User: The target is a nuclear transport factor 2 family protein from Alphaproteobacteria: MSGAPAFADWLEIANLKARYCRFLDTKDWDGFAGLFTEGFILDATASGGPRIEGRDAAIASVRTSIEAAKTAHQIHSPEIEVDEDEARAIWAMQDRLLWPGGRTLTGFGHYHERYVREDGVWKIAESRLTRLNLEMTQPSG

The starting antibody Fv, with VH and VL each numbered sequentially, is: VH: QITLKESGPTLVKPTQTLTLTCTFSGFKKLHFYVIESWIRQPPGKALEWLASIFLMNNKFYNPSLKSRLTVTKDTSKNQVVLTMTNMDPVDTATYYCARLEIGLGSYWGQGTLVTVSS VL: DIQMTQSPSSLSTSVGDRVTITCRASQDVSFFVAWYQQKPGKAPKLLIYDADKLFSGVASRFSGSGSGTDFTFTISSLQPEDVATYFCQQSNWFPWTFGQGTKLEIK

Modelled complex:
Amino acid sequence: MSGAPAFADWLEIANLKARYCRFLDTKDWDGFAGLFTEGFILDATASGGPRIEGRDAAIASVRTSIEAAKTAHQIHSPEIEVDEDEARAIWAMQDRLLWPGGRTLTGFGHYHERYVREDGVWKIAESRLTRLNLEMTQPSG
Amino acid sequence: QITLKESGPTLVKPTQTLTLTCTFSGFKKLHFYVIESWIRQPPGKALEWLASIFLMNNKFYNPSLKSRLTVTKDTSKNQVVLTMTNMDPVDTATYYCARLEIGLGSYWGQGTLVTVSS
Amino acid sequence: DIQMTQSPSSLSTSVGDRVTITCRASQDVSFFVAWYQQKPGKAPKLLIYDADKLFSGVASRFSGSGSGTDFTFTISSLQPEDVATYFCQQSNWFPWTFGQGTKLEIK
Repeated sequence: MSGAPAFADWLEIANLKARYCRFLDTKDWDGFAGLFTEGFILDATASGGPRIEGRDAAIASVRTSIEAAKTAHQIHSPEIEVDEDEARAIWAMQDRLLWPGGRTLTGFGHYHERYVREDGVWKIAESRLTRLNLEMTQPSG
Repeated sequence: QITLKESGPTLVKPTQTLTLTCTFSGFKKLHFYVIESWIRQPPGKALEWLASIFLMNNKFYNPSLKSRLTVTKDTSKNQVVLTMTNMDPVDTATYYCARLEIGLGSYWGQGTLVTVSS
Repeated sequence: DIQMTQSPSSLSTSVGDRVTITCRASQDVSFFVAWYQQKPGKAPKLLIYDADKLFSGVASRFSGSGSGTDFTFTISSLQPEDVATYFCQQSNWFPWTFGQGTKLEIK
């Protein structure tokens, strides 16, 4: 019964995740908050981070964690499935975080996400991060 | 208020293996980039760093003790576990766990005194 | 290993006085230095992190400064409850290392 996702829905979800990366890296917290359902679940436990339930709690924790860092979150190669008003995707991702004084994090892995359409707008309902590699470096002295 | 609590035996015989568990609770805002660590303080002496874990995959050990130490993390239980083999009376110390939230500072447990004697 | 050398090793002064403790790293640690207060039988309490940032809930009379190898911790006006041992720690390079401590007393 299900077919391939409509291209329009595919494109909207891809743009949604692209805005996720841009708002996150530019620290546009108002724009960032608009991307998620109120009940958003952020799950980084597979990569050693927390699980957070609730959009406002998740954004507060993300903001606290990266406020002092310069970040780049880059995604590509999505595998998107759309079924009416629900969708799922797996994104390849890389990230790099640079804290003042030279501490860095570089990693790559996958976002595993669930999306819902609310009032005609796609939003991120769940995001789970898995890591294939994660490296923290500190400056040499 | 974030709370860290060390648990495990307070008396260990020489040559035995010590296992200590640090349990974290009381979070209002969970930090994504944390380093959990074990530090000890022998009576009347300076603090000595033992081991750290960054997320799940990056583990760091005091080189003078590395062969005796293992640190692991269970995110589902909010626990970090230290194992130290071949205990000796010189290892008698208060053992602390600590959580460094990168960019925000660190929190320490109250510590647990471990005495190593026959 | 990076040595953290504190000065002085002990200090006796009066309530209301300005207290200054220094810490020198044997190698460049950028600003990754923390200052702790420890009272007898108690866990260390973080006061200053990243050289100059006041930790949440810590009184504003405590401050820190420095970068690279030379760091300073200051109590602007000593209070009776500030009797303790103070020590620095670098977290730039593994192994993380601690200063030997400065015992602060009121005379």

Advisor: Every structure here, and every gain, loss or neutral effect, is a computational estimate rather than a measurement.

User: If you try VH N58K, what outcome for binding do you anticipate?

Advisor: A predicted improvement. In CDR-H2, the asparagine hydrogen-bonds to the backbone of target L134. Lysine keeps that bond and also lies against L134, so its longer chain may supply useful packing. Nearby, VH M56 gains a backbone hydrogen bond with target S47, while VH K73 loses its bond to target G48. This candidate becomes the incumbent.

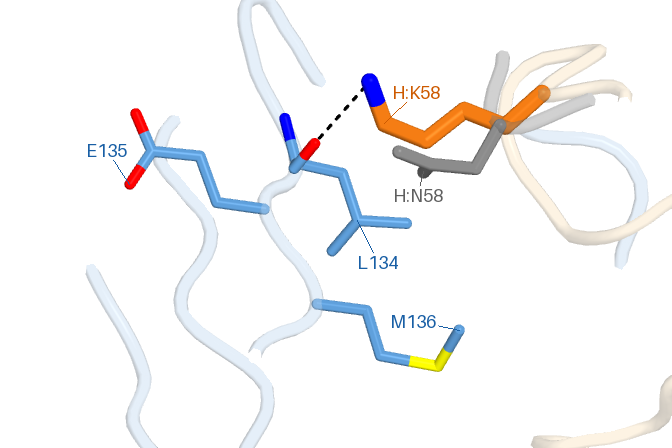
VH N58K beside target L134, E135 and M136, with the old side chain gray, the new one orange and target residues blue. Each close-up shows one of several predicted models, with close polar atoms joined by dashes; the text counts only contacts that most of the models share.

User: What happens to binding when the incumbent carries VL F32Y?

Advisor: Binding is expected to improve. This CDR-L1 ring rests against target G101 and R103 in both versions, but tyrosine adds hydrogen bonds to the backbone of target P100, G102 and R103. Its hydroxyl plausibly suits the exposed polar backbone of this loop. The replacement is carried forward.

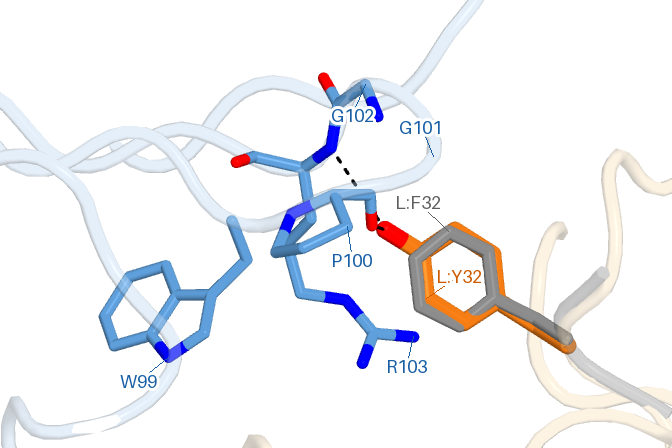
VL F32Y with the target stretch from W99 to R103.

User: Would the antibody bind better or worse after VH K29H?

Advisor: Neither, predicted binding is similar. In CDR-H1, lysine touches target T64, whereas histidine touches A60. Trading one helix contact for another appears to be an even exchange, and the incumbent stays.

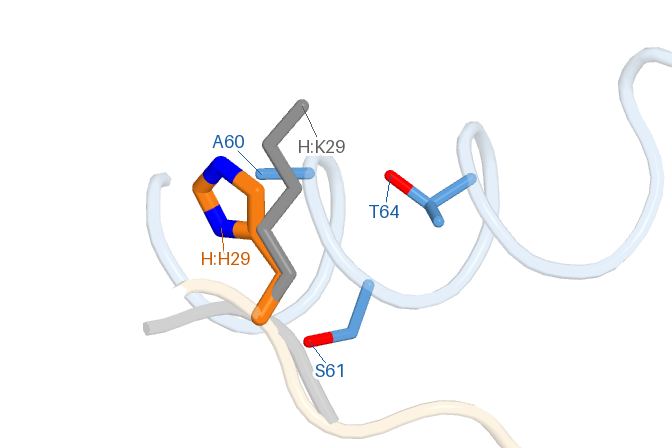
VH K29H near target A60, S61 and T64.

User: Does VH L30S/K58G with VL S91Q change the stability of the association?

Advisor: Yes, the modelled association becomes far less stable. VH L30 sits against target P50 and I52 and makes a backbone hydrogen bond to S61, while serine only grazes them. Glycine at VH 58 gives up both the bond and the packing with target L134. VL Q91 retains the backbone bond to target R103. The VH losses are plausible causes, but no replacement is isolated here, and none is kept.

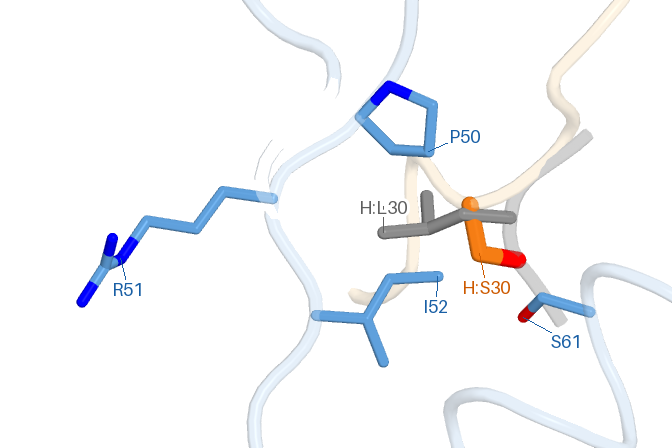
VH L30S with target P50, R51, I52 and S61.

User: What outcome do you anticipate from VH Y33A?

Advisor: A large decline in predicted binding. This CDR-H1 tyrosine spans target S65, L97, W99 and L105, and alanine reaches only W99. Removing the ring probably leaves a mostly hydrophobic patch poorly filled. The incumbent keeps its tyrosine.

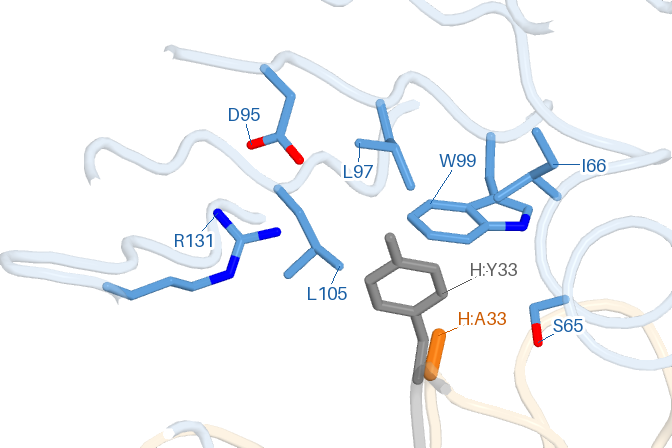
VH Y33A among target residues including S65, L97, W99 and L105.

User: What happens to binding with VL S91D?

Advisor: It is predicted to stay level. Aspartate preserves this CDR-L3 position's backbone hydrogen bond to target R103 and adds a salt bridge with it. The cost of stripping water from the charges may cancel their attraction. The incumbent is unchanged.

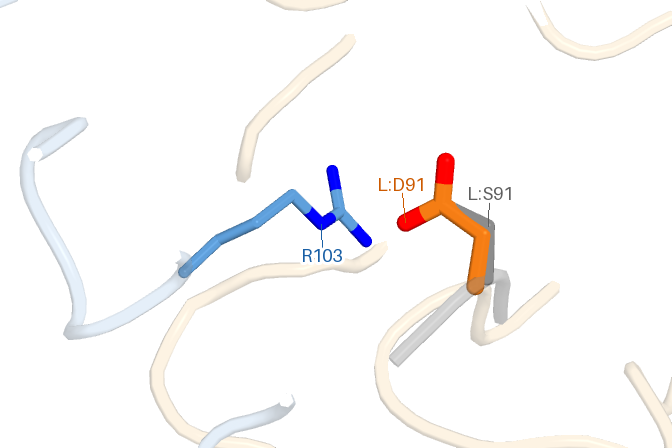
VL S91D beside target R103.

User: Would binding be better or worse after VH L55Q/M56N with VL F31Y?

Advisor: Worse, by prediction. In CDR-H2, VH L55 contacts target G48 and L134, while VH M56 contacts S47, R131 and L134. Glutamine meets target M136 instead, and asparagine touches L134 and M136, exchanging the backbone bond with S47 for a bond to L134. At VL 31, tyrosine keeps target P100 but loses G101. The antibody also shifts, and VH L30 leaves target P50 and I52. Lost hydrophobic packing may be responsible, though the individual effects cannot be separated. The candidate is set aside.

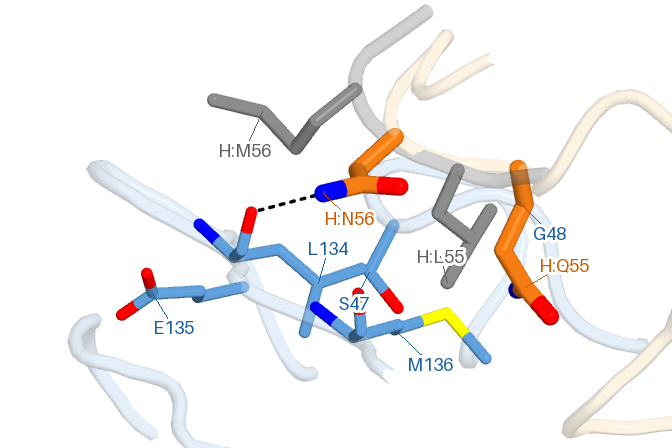
VH L55Q/M56N near target S47, G48, L134 and M136, with the old binder laid onto the new pose.

User: Does VL W93F change the stability of the association?

Advisor: No, computed stability is about the same. The CDR-L3 tryptophan lies along target P139, S140 and G141, and phenylalanine retains only S140. This suggests that the extra contacts at the target's chain end contribute little. The incumbent stands.

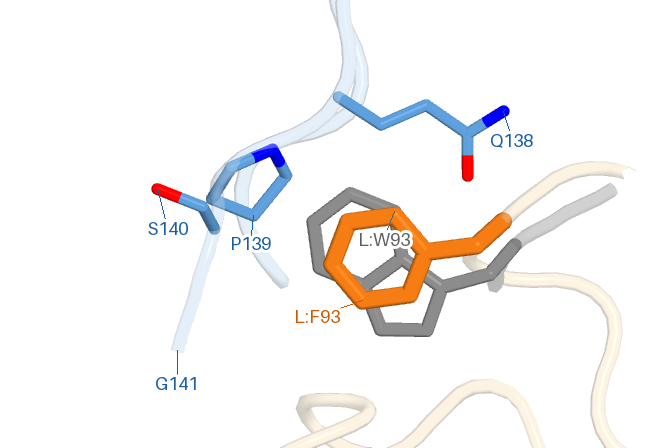
VL W93F alongside target Q138, P139, S140 and G141.

User: If you try VH I102F, what do you anticipate?

Advisor: Essentially no change in predicted binding. In CDR-H3, isoleucine touches target W99 and R103, and phenylalanine extends to L105 and M136 as well. The contacts do not explain why that broader reach brings no benefit. Isoleucine stays.

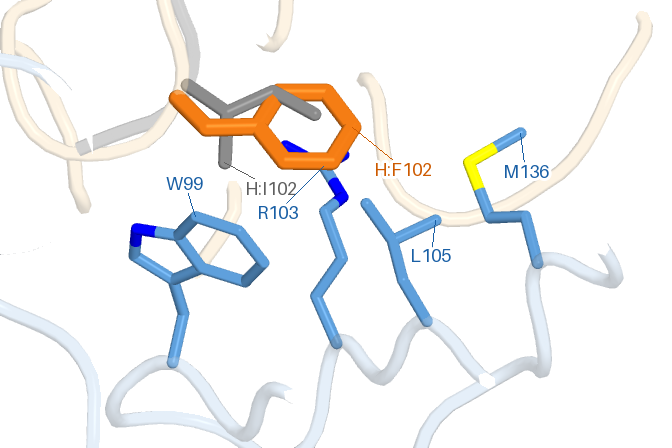
VH I102F with target W99, R103, L105 and M136.

User: What happens when the antibody carries VH K29H with VL F31I/S91W?

Advisor: Binding is predicted to improve. Histidine at VH 29 again trades target T64 for A60, and isoleucine at VL 31 touches target P100 and G101 as phenylalanine does. Tryptophan at VL 91 keeps the backbone bond to target R103 and now also presses against that residue. VL N92 gains a backbone bond to the same arginine, while VH I102 loses contact with it.

Aromatic rings often pair well with arginine, which may help here. VH K29H alone is neutral, pointing toward the VL replacements or the combination, but neither VL replacement is tested separately. All three enter the incumbent.

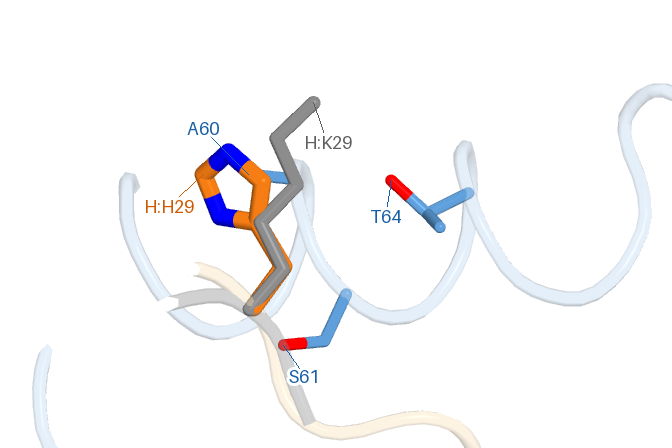
VH K29H beside target A60, S61 and T64.

User: Would the antibody bind better or worse after VH H31L?

Advisor: Neither, it is expected to be similar. The CDR-H1 histidine contacts target T64 and S65, while leucine contacts only T64. Histidine's polar ring seems dispensable here, but leucine offers no advantage, so the incumbent remains.

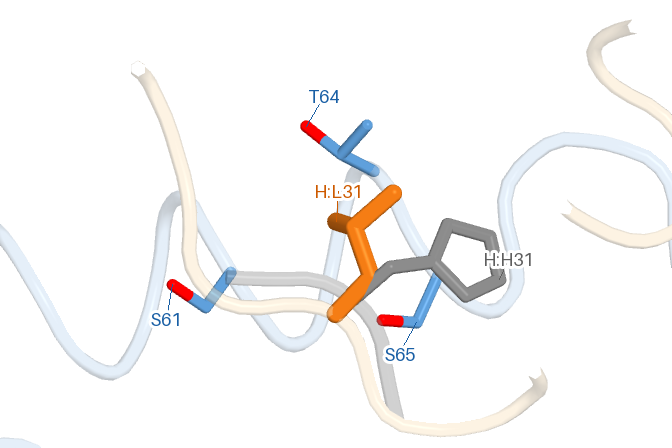
VH H31L near target S61, T64 and S65.

User: Does VH I102R change the stability of the association?

Advisor: Yes, the computed association becomes much less stable. Both side chains touch target W99, but arginine brings a positive charge close to target R103. Repulsion is the likely explanation, especially since the bulky but uncharged phenylalanine is tolerated in an earlier candidate. The replacement is dropped.

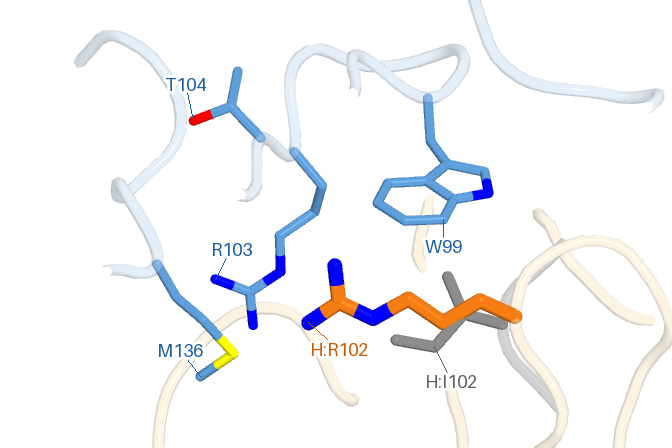
VH I102R with target W99, R103, T104 and M136.

User: What outcome do you anticipate from VH F32M/Y33G/I102V?

Advisor: A steep decline in modelled binding. VH F32 nestles among target L42, A44, P50, I52, S61, V62 and S65, with a backbone hydrogen bond to S65. Methionine instead meets target L97 and L105, which VH Y33 covers in the incumbent, and glycine at VH 33 merely brushes target W99 and M136. Valine at VH 102 keeps target W99 and adds R103 and M136. Losing both rings probably does the damage, consistent with VH Y33A, although the effect of VH F32M alone is unknown. The incumbent holds.

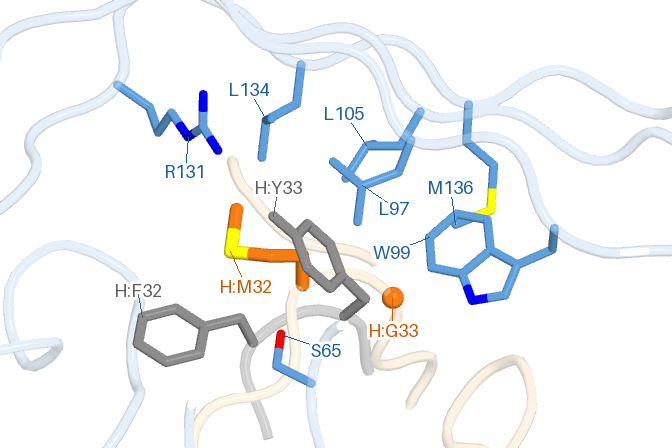
VH F32M/Y33G near target S65, L97, W99, L105 and M136, with the old binder laid onto the new pose.

User: What happens to binding with VH I102L?

Advisor: Predicted binding stays level. Leucine rests on target W99 just as isoleucine does, as seems reasonable for side chains so alike in size and hydrophobicity. The incumbent is retained.

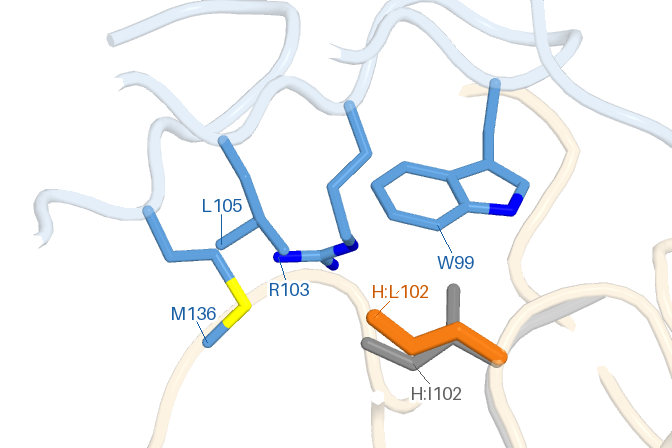
VH I102L beside target W99, R103, L105 and M136.

User: Which candidate is best overall?

Advisor: The one carrying VH K29H/N58K and VL F31I/F32Y/S91W. It is predicted to bind far better than the start, with a confidently modelled interface.

Its sequence is: VH: QITLKESGPTLVKPTQTLTLTCTFSGFKHLHFYVIESWIRQPPGKALEWLASIFLMNKKFYNPSLKSRLTVTKDTSKNQVVLTMTNMDPVDTATYYCARLEIGLGSYWGQGTLVTVSS VL: DIQMTQSPSSLSTSVGDRVTITCRASQDVSIYVAWYQQKPGKAPKLLIYDADKLFSGVASRFSGSGSGTDFTFTISSLQPEDVATYFCQQWNWFPWTFGQGTKLEIK

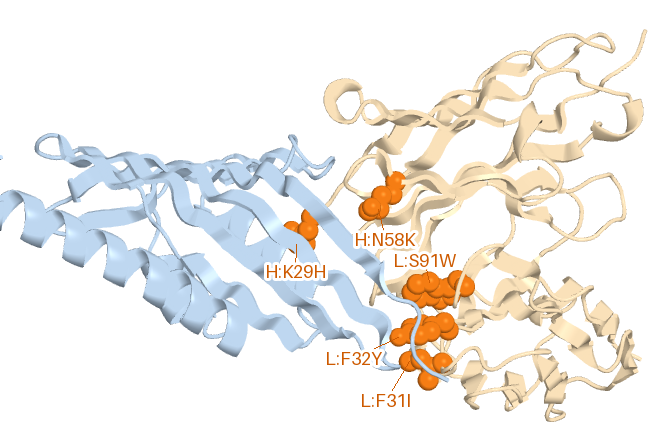
The whole final complex, with the target pale blue, the binder pale orange and side chains that differ from the start as orange spheres.

User: What does this target want from a binder?

Advisor: The predictions favor a hydrophobic CDR-H1, with VH L30 and F32 against the target's P50 and I52 region and VH Y33 across target L97, W99 and L105. Of these, only VH Y33 is tested alone. In CDR-H2, they favor lysine at VH 58, bonding and packing with target L134, and less certainly nonpolar side chains at VH 55 and 56.

At the target's P100 to R103 loop, they favor tyrosine at VL 32 for its hydrogen bonds to the backbone, with VL I31 and W91 supported only as part of a combination. VH 102 accepts isoleucine, leucine or phenylalanine against target W99.

They argue against removing the CDR-H1 rings, shrinking VH 30 and 58 together, or putting a positive charge at VH 102 beside target R103. An added salt bridge or a wider contact patch does not by itself guarantee better predicted binding.